Engineer: The target is an Lcl C-terminal domain-containing protein from Nitrospinota.

Target sequence: MRILAIGLIIWLSMASSVWADCTKEEVCSMMKTMGHFDILDKCPNAAPLLGECKKVSETRLEDLATPKFVESGDGTVKDTVNHLEWLKAGIRDQKYSLKEAEDLALTAEQSGKTGWRVPTLPELKTLLYNERVANASGQKAWVNPIFDDGRGHYYWTSTTCEKVSVVEDRYQKKLCQQGEQGAWLIHFNIGAIFWHHTTAKNYYVWLVRNSE

Starting nanobody, numbered sequentially along the chain: QVQLQESGGGLVQAGGSLRLSCAASGRTFDIAAMGWFRKAPGKEREFVAAIILIADITYYADSVKGRFAFSRDNAKNTVYLQMNSLKPEDTAVYYCVARALVVGRVISLDEFDYWGQGTQVTVSS

This is the structural model for those sequences.
């Protein structure tokens, strides 16, 4: 727990077991510096108020700049802003563990090119679109329409527990500390970002390379 | 926009069982995860169990693993917590919690956007 003296200053009576009602404004202010469970310990009436707060600060990995995608006509898409080149479609011939996805990338020569790899989470996030877009079959996904299809399950990223201190999720951090590895995934049908054990053979691969 | 309604709490003797239910209503297609948190007097809040709904992956706190079983009924937007072999230390207010789906936001098991009002579970010795 990293919520410390600020909460104490705001609530001088918090050291006792006395419960107090809080206003929406107080709850939303506390969300800037406290986690939801810490707020509930201080303000039992906060539960219905937490969902009513406007945008609150989240600790996140750094996002890349907004991409500018240009189709190359050879089955790839270039991001001219971040200097990346993507396969136009994810690889969905089978499901992979992260290790298997990385091994696939090392030998991949799609579109007559080499240097393919599993993207990082910030990189794969650039494929997310701000609207759900239907494909020709009427299936909707949050993938940029320049790409062929992002539907289905999660796609691996290479973003793991490289530094435990930057892992935001307590349970992924615990997994990493116990010697197992988790990696982040994106599910483009719903736009969700989640993590799972790198040994799970459950997810697809979307290859990227540095563009020249 | 999402309301969580809990039921199934009560008083039970040690070794007994209870089943908690939490029904979600409102904009339920926007829910990415659901779970249970508990708070005992004088103790810090404790994660109990959660499911990432779209991945069908369930997590348990070490203190309840093997004794508690999480399940769901997608048609009713309801999750259940079967609590077996109950101990006095399981005495707490149990909160149903839910995590909203936001495009590009990480689904975290540390942060939940919606809470139920809590239901008391009391385990007597």
């Amino acid at each position: 727990m990293r919520i410390l003296a600020i909460g104490l200053i705001i609530w001088l009576s918090m050291a006792s077991s006395v419960w107090a009602d809080c206003t929406k404004e107080e709850v939303c202010s506390m969300m800037k510096t406290m986690g939801h469970f810490d707020i509930l310990d201080k303000c039992p009436n906060a539960a219905p108020l937490l969902g009513e707060c406007k945008k609150v600060s989240e600790t996140r990995l750094e996002d890349l700049a907004t991409p500018k995608f240009v189709e190359s006509g050879d089955g790839t898409v270039k991001d001219t802003v971040n200097h990346l080149e993507w396969l136009k479609a994810g690889i969905r011939d089978q499901k992979y563990s992260l290790k298997e996805a990385e091994d696939l990338a090392l030998t991949a020569e799609q579109s007559g090119k080499t240097g393919w790899r599993v993207p990082t989470l910030p990189e794969l996030k650039t494929l997310l679109y701000n609207e759900r877009v239907a494909n020709a079959s009427g299936q909707k996904a949050w993938v940029n329409p320049i790409f062929d299809d992002g539907r289905g399950h999660y796609y691996w990223t290479s973003t793991t527990c490289e530094k435990v201190s930057v892992v935001e999720d307590r349970y992924q951090k615990k997994l990493c500390q116990q010697g197992e590895q988790g990696a982040w995934l994106i599910h483009f049908n719903i736009g969700a970002i989640f993590w799972h054990h790198t040994t799970a053979k459950n997810y697809y691969v979307w290859l990227v390379r540095n563009s020249e | 926009q999402v309301q969580l309604q809990e039921s199934g709490g009560g008083l039970v003797q040690a070794g007994g069982s209870l089943r908690l239910s939490c029904a979600a209503s409102g904009r339920t297609f926007d829910i990415a995860a659901m779970g249970w948190f508990r708070k005992a007097p004088g103790k810090e809040r404790e994660f109990v169990a959660a499911i990432i709904l779209i991945a069908d992956i369930t997590y348990y706190a070490d203190s309840v693993k093997g004794r508690f079983a999480f399940s769901r009924d997608n048609a009713k937007n309801t999750v259940y917590l079967q609590m077996n072999s109950l101990k006095p230390e399981d005495t707490a207010v149990y909160y149903c919690v839910a995590r909203a789906l936001v495009v590009g936001r990480v689904i975290s098991l540390d942060e939940f956007d919606y809470w139920g009002q809590g239901t008391q579970v009391t385990v007597s010795s």

Analyst: Every structure and change in binding here is computed, not measured.

Engineer: If we change binder Ala100 to Gly and Arg105 to Lys in CDR3, do we lose affinity? Ala100 has no stable contact, and Arg105 rests against target Glu58.

Analyst: No, predicted affinity is kept. Lys105 forms a salt bridge with target Glu58 and a backbone hydrogen bond with Ile193, without evident benefit. The starting design remains the parent.

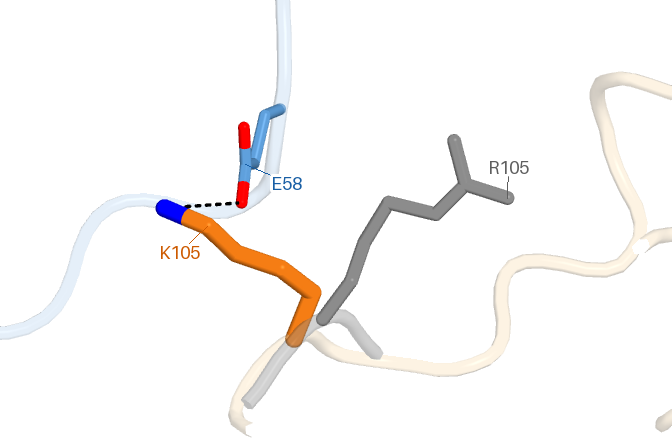
Arg105 to Lys beside target Glu58, with the old side chain gray, the new one orange and target residues blue. Here and below, any dashes link polar atoms that lie close in one sampled model; the discussion ignores those that don't recur across predictions.

Engineer: Suppose I pair Arg105 to Lys with Ile54 to Phe in CDR2, where isoleucine touches target Tyr154 and Ile190. What happens to binding?

Analyst: Predicted binding increases, and this mutant becomes the parent. Phe54 meets target His187, Ile190, Ala192 and Phe194, while Lys105 only grazes the target. The ring may cover this largely nonpolar patch better, though its effect isn't isolated.

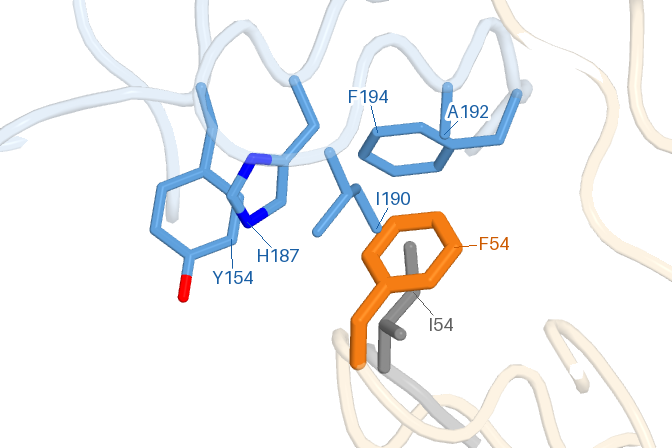
Ile54 to Phe among target Tyr154, His187, Ile190, Ala192 and Phe194.

Engineer: Can I order Ile52 to Val with Leu101 to Gly without losing binding? Ile52 brushes target Phe194, and Leu101 lies against Ile190 and Ala192.

Analyst: Yes, modelled binding holds steady, so the parent stays. The binder shifts, Val52 settles against target Phe194, and Gly101 keeps little contact. Gains and losses elsewhere may balance out.

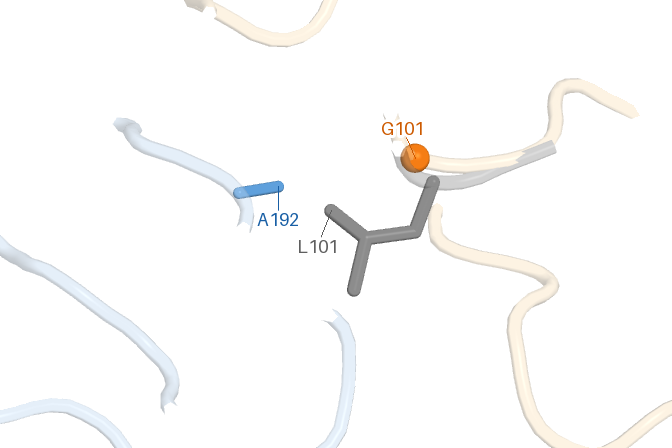
Leu101 to Gly near target Ala192, with the old binder laid onto the new pose.

Engineer: Does Ile57 to Gln with Leu109 to Lys improve recognition? Ile57 touches target Phe194 and His196; Leu109 touches Tyr171, and its backbone bonds to Asp169.

Analyst: No, predicted recognition worsens sharply, and we keep the parent. The mutant can't be placed reliably, so its contacts are unknown. Polar side chains may suit these aromatic surfaces poorly.

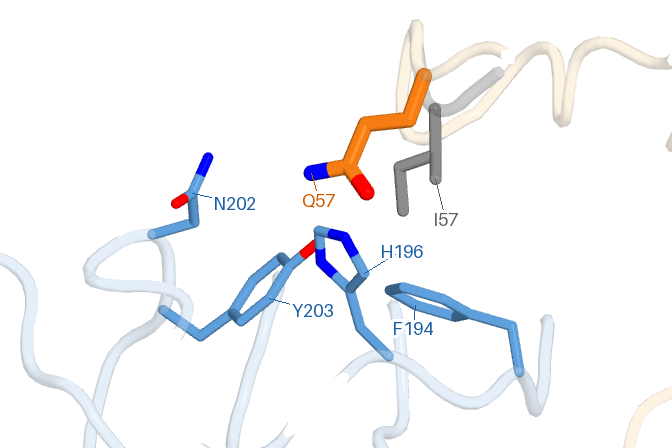
Ile57 to Gln near target Phe194 and His196, laid onto the parent's pose.

Engineer: Do we lose affinity with Val103 to Pro and Val106 to Pro? In CDR3, the first contacts target Trp142 and Gly191, the second Trp184 and Ile193.

Analyst: No, a large gain is predicted, and both carry forward. The prolines keep those contacts, and Pro106 adds target Val167. Together they may stiffen the loop in its bound shape.

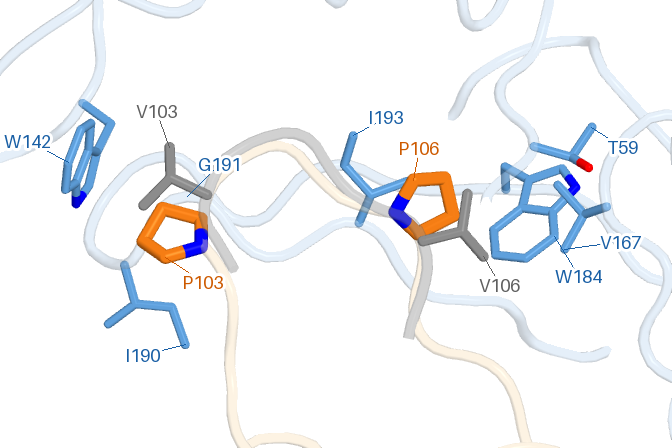
Val103 to Pro and Val106 to Pro with target Trp142, Val167, Trp184, Gly191 and Ile193.

Engineer: What happens if I introduce Tyr59 to Gly and Leu101 to Val? Tyr59 leans on target Trp195 and hydrogen-bonds to its backbone; Leu101 touches Ile190 and Ala192.

Analyst: Computed binding decreases, so the parent stands. Val101 keeps both partners, but Gly59 has no lasting contact. Losing the tyrosine could be the cost, although either replacement may contribute.

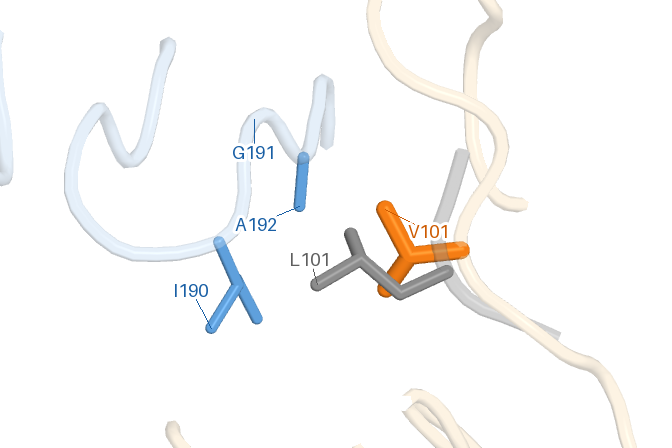
Leu101 to Val beside target Ile190, Gly191 and Ala192.

Engineer: Can I safely order Pro103 to Asn with Phe112 to Thr? Pro103 sits against target Trp142 and Gly191, while Phe112 just grazes His36.

Analyst: No, binding is expected to drop steeply, and the parent stays. No dependable bound structure emerges. Both original residues might help shape CDR3, but that is conjecture.

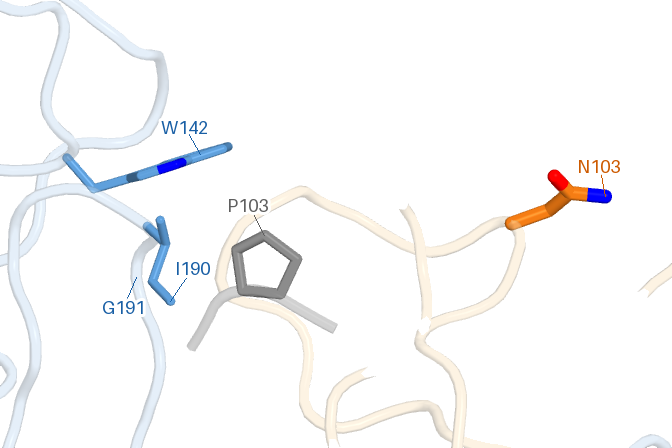
Pro103 to Asn near target Trp142 and Gly191, laid onto the parent's pose.

Engineer: Does Pro106 to Gln with Asp110 to Glu improve recognition? Pro106 contacts target Val167, Trp184 and Ile193; Asp110 forms a salt bridge with target Arg170.

Analyst: No, predicted recognition is unaffected, and the parent remains. Gln106 trades target Val167 for Leu121, and Glu110 preserves the salt bridge. Proline seems dispensable at 106.

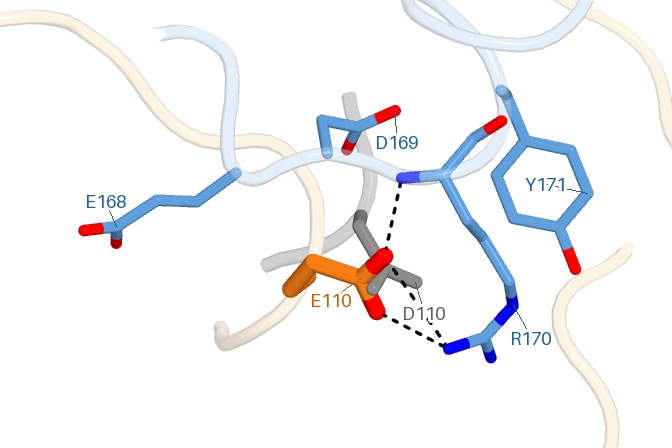
Asp110 to Glu beside target Asp169, Arg170 and Tyr171.

Engineer: If we change Tyr59 to Ile and Phe112 to Trp, do we lose affinity? Those residues meet target Trp195 and, faintly, His36, respectively.

Analyst: Yes, predicted affinity falls greatly, so neither is kept. Ile59 still touches target Trp195 but lacks the hydrogen bond, and Trp112 only skims His36 and Leu50. The missing hydroxyl or extra bulk in CDR3 could be responsible.

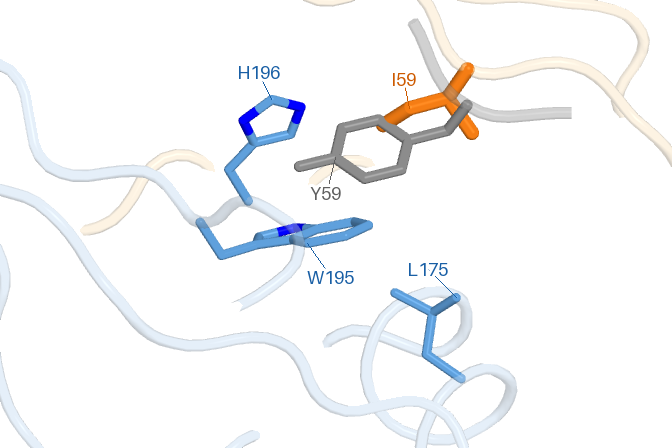
Tyr59 to Ile near target Leu175, Trp195 and His196.

Engineer: What happens with Ile107 to Leu and Asp113 to Glu? Ile107 bonds backbone to backbone with target Ile193, and Asp113 hardly reaches Gly51.

Analyst: Modelled binding stays put, as does the parent. Leu107 retains the bond, which needs no particular side chain, and Glu113 has no regular partner. That may explain the tolerance.

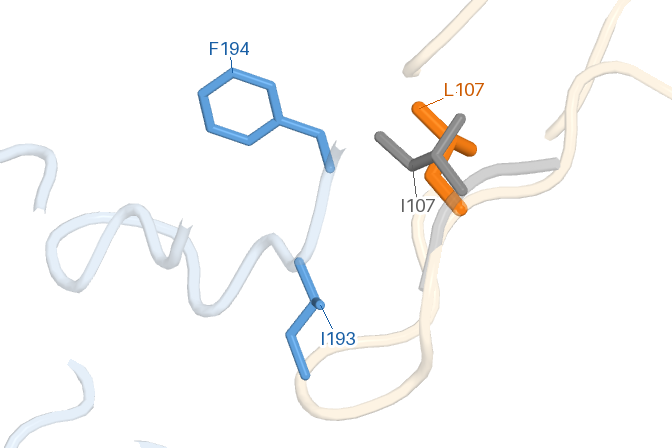
Ile107 to Leu beside target Ile193 and Phe194.

Engineer: Can I order Ser108 to Thr and Leu109 to Phe without worry? Both currently hydrogen-bond to target Asp169, the leucine through its backbone.

Analyst: Yes, binding is predicted to improve, making this the parent. Thr108 rests against target Asp169 without serine's bond. Phe109 keeps its bond and contacts target Tyr171 and Gln172, while binder Ile107's backbone bonds to that glutamine. Closer packing plausibly helps, though the credit can't be divided.

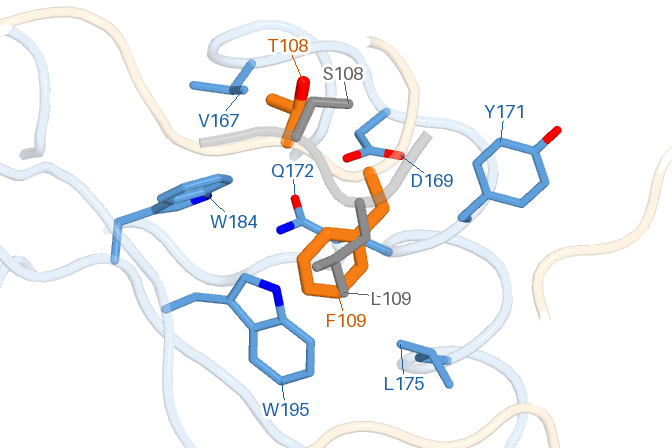
Ser108 to Thr and Leu109 to Phe with target Asp169, Tyr171 and Gln172.

Engineer: Does Phe109 to Val with Phe112 to Gln improve recognition? That removes the ring against target Tyr171 and Gln172, and the one brushing His36.

Analyst: No, computed recognition is much worse, and the parent stays. Val109 scarcely reaches its neighbours, binder Ile107 loses its bond to target Gln172, and Gln112 remains marginal. Valine may be too short, but every mutant altering Phe112 has also fared badly.

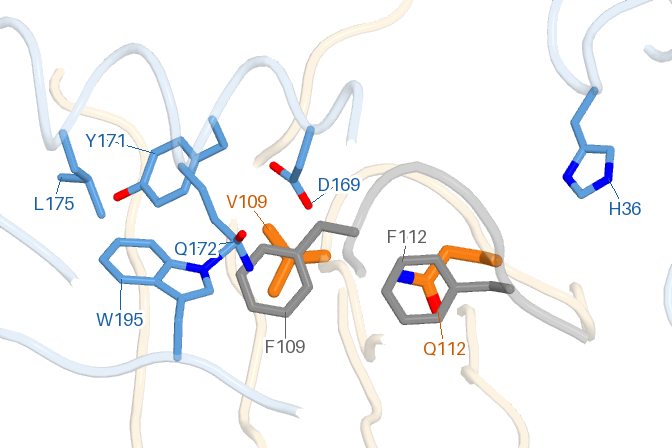
Phe109 to Val and Phe112 to Gln near target His36, Asp169, Tyr171 and Gln172.

Engineer: Do Phe54 to Thr and Asp110 to Pro cost affinity? Phe54 now spans target Tyr154, His187, Ile190, Ala192 and Phe194, and Asp110 pairs with Arg170.

Analyst: Yes, predicted affinity falls steeply, so we keep the parent. Thr54 hydrogen-bonds to target Tyr154 but otherwise reaches only Ile190, and Pro110 has no persistent contact. Reduced coverage and the lost salt bridge could both matter.

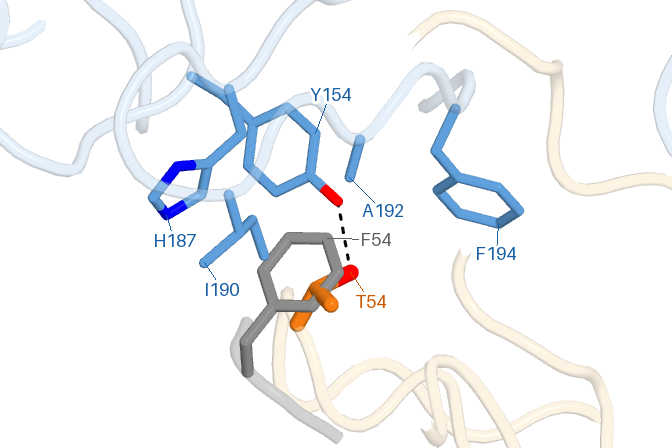
Phe54 to Thr among target Tyr154, His187, Ile190 and Phe194.

Engineer: Suppose I introduce Phe54 to Pro at that same patch, plus Pro103 to Phe against target Trp142 and Gly191. What happens?

Analyst: Modelled binding decreases greatly, and the parent stands. Pro54 touches only target Ile190. Phe103 adds target Leu128, but binder residues 107 and 109 each lose a backbone hydrogen bond, suggesting that CDR3 sits less well.

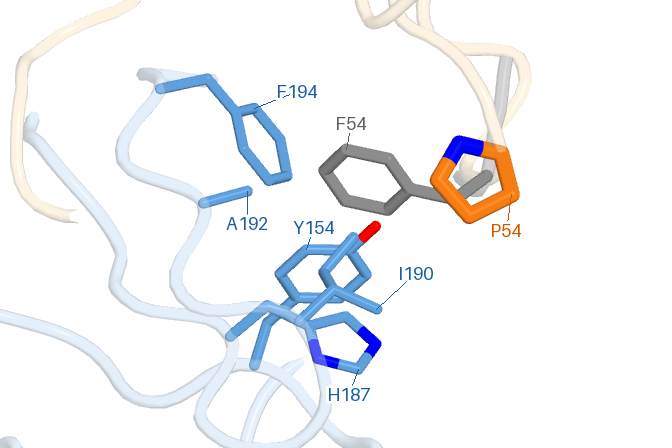
Phe54 to Pro near target Tyr154, Ile190, Ala192 and Phe194.

Engineer: Can I safely order Phe54 to Leu with Tyr59 to Asp? These remove the rings on the target's Ile190 patch and Trp195.

Analyst: No, a large drop is predicted, so neither carries forward. Leu54 retains only target Tyr154 and Ile190. Asp59 leaves target Trp195 for salt bridges with Arg170 and Lys174, which apparently can't compensate for the lost packing.

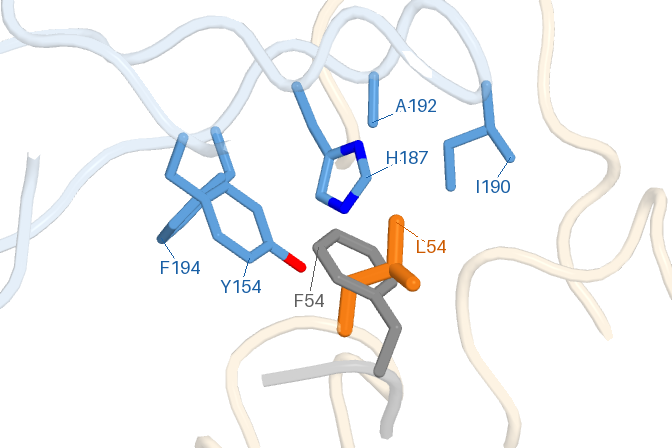
Phe54 to Leu beside target Tyr154, His187, Ile190 and Phe194.

Engineer: Does Phe54 to Asn, again at the Ile190 patch, improve recognition alongside Thr108 to Ser, where threonine touches target Asp169?

Analyst: No, predicted recognition worsens greatly, and the parent remains. Ser108 regains its hydrogen bond to target Asp169, but Asn54 contacts only Ile190. A small polar residue probably covers that patch poorly, though the replacements aren't separated.

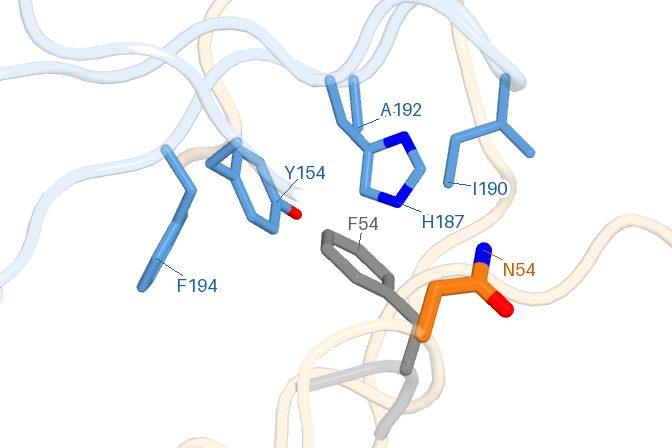
Phe54 to Asn among target Tyr154, His187, Ile190, Ala192 and Phe194.

Engineer: Which design comes out best?

Analyst: The one carrying Ile54 to Phe, Val103 to Pro, Arg105 to Lys, Val106 to Pro, Ser108 to Thr and Leu109 to Phe. It is predicted to bind far better than the start, with a confidently modelled interface.

Its sequence: QVQLQESGGGLVQAGGSLRLSCAASGRTFDIAAMGWFRKAPGKEREFVAAIILFADITYYADSVKGRFAFSRDNAKNTVYLQMNSLKPEDTAVYYCVARALVPGKPITFDEFDYWGQGTQVTVSS

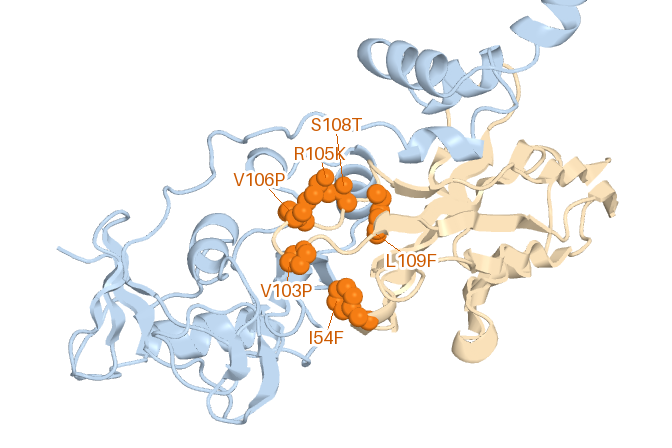
The final complex, with the target pale blue, the binder pale orange and side chains that differ from the start as orange spheres.

Engineer: What does this target want from a binder?

Analyst: Replacements come in pairs here, so individual roles are inferred. In CDR2, the predictions favor phenylalanine at 54 across the target's Ile190 patch, a nonpolar residue at 57 against Phe194, and tyrosine at 59 to pack and hydrogen-bond with Trp195.

In CDR3, they favor backbone bonds to target Gly191 and Ile193, proline at 103, threonine at 108 with phenylalanine at 109 against target Tyr171, and an acidic residue at 110 facing Arg170. Binder positions 101, 106, 107 and 113 tolerate some change.

The predictions argue against shrinking the binder's rings at 54, 59 and 109, or trading nonpolar packing for charge. They also favor leaving binder Phe112 alone, although its faint contact doesn't explain why.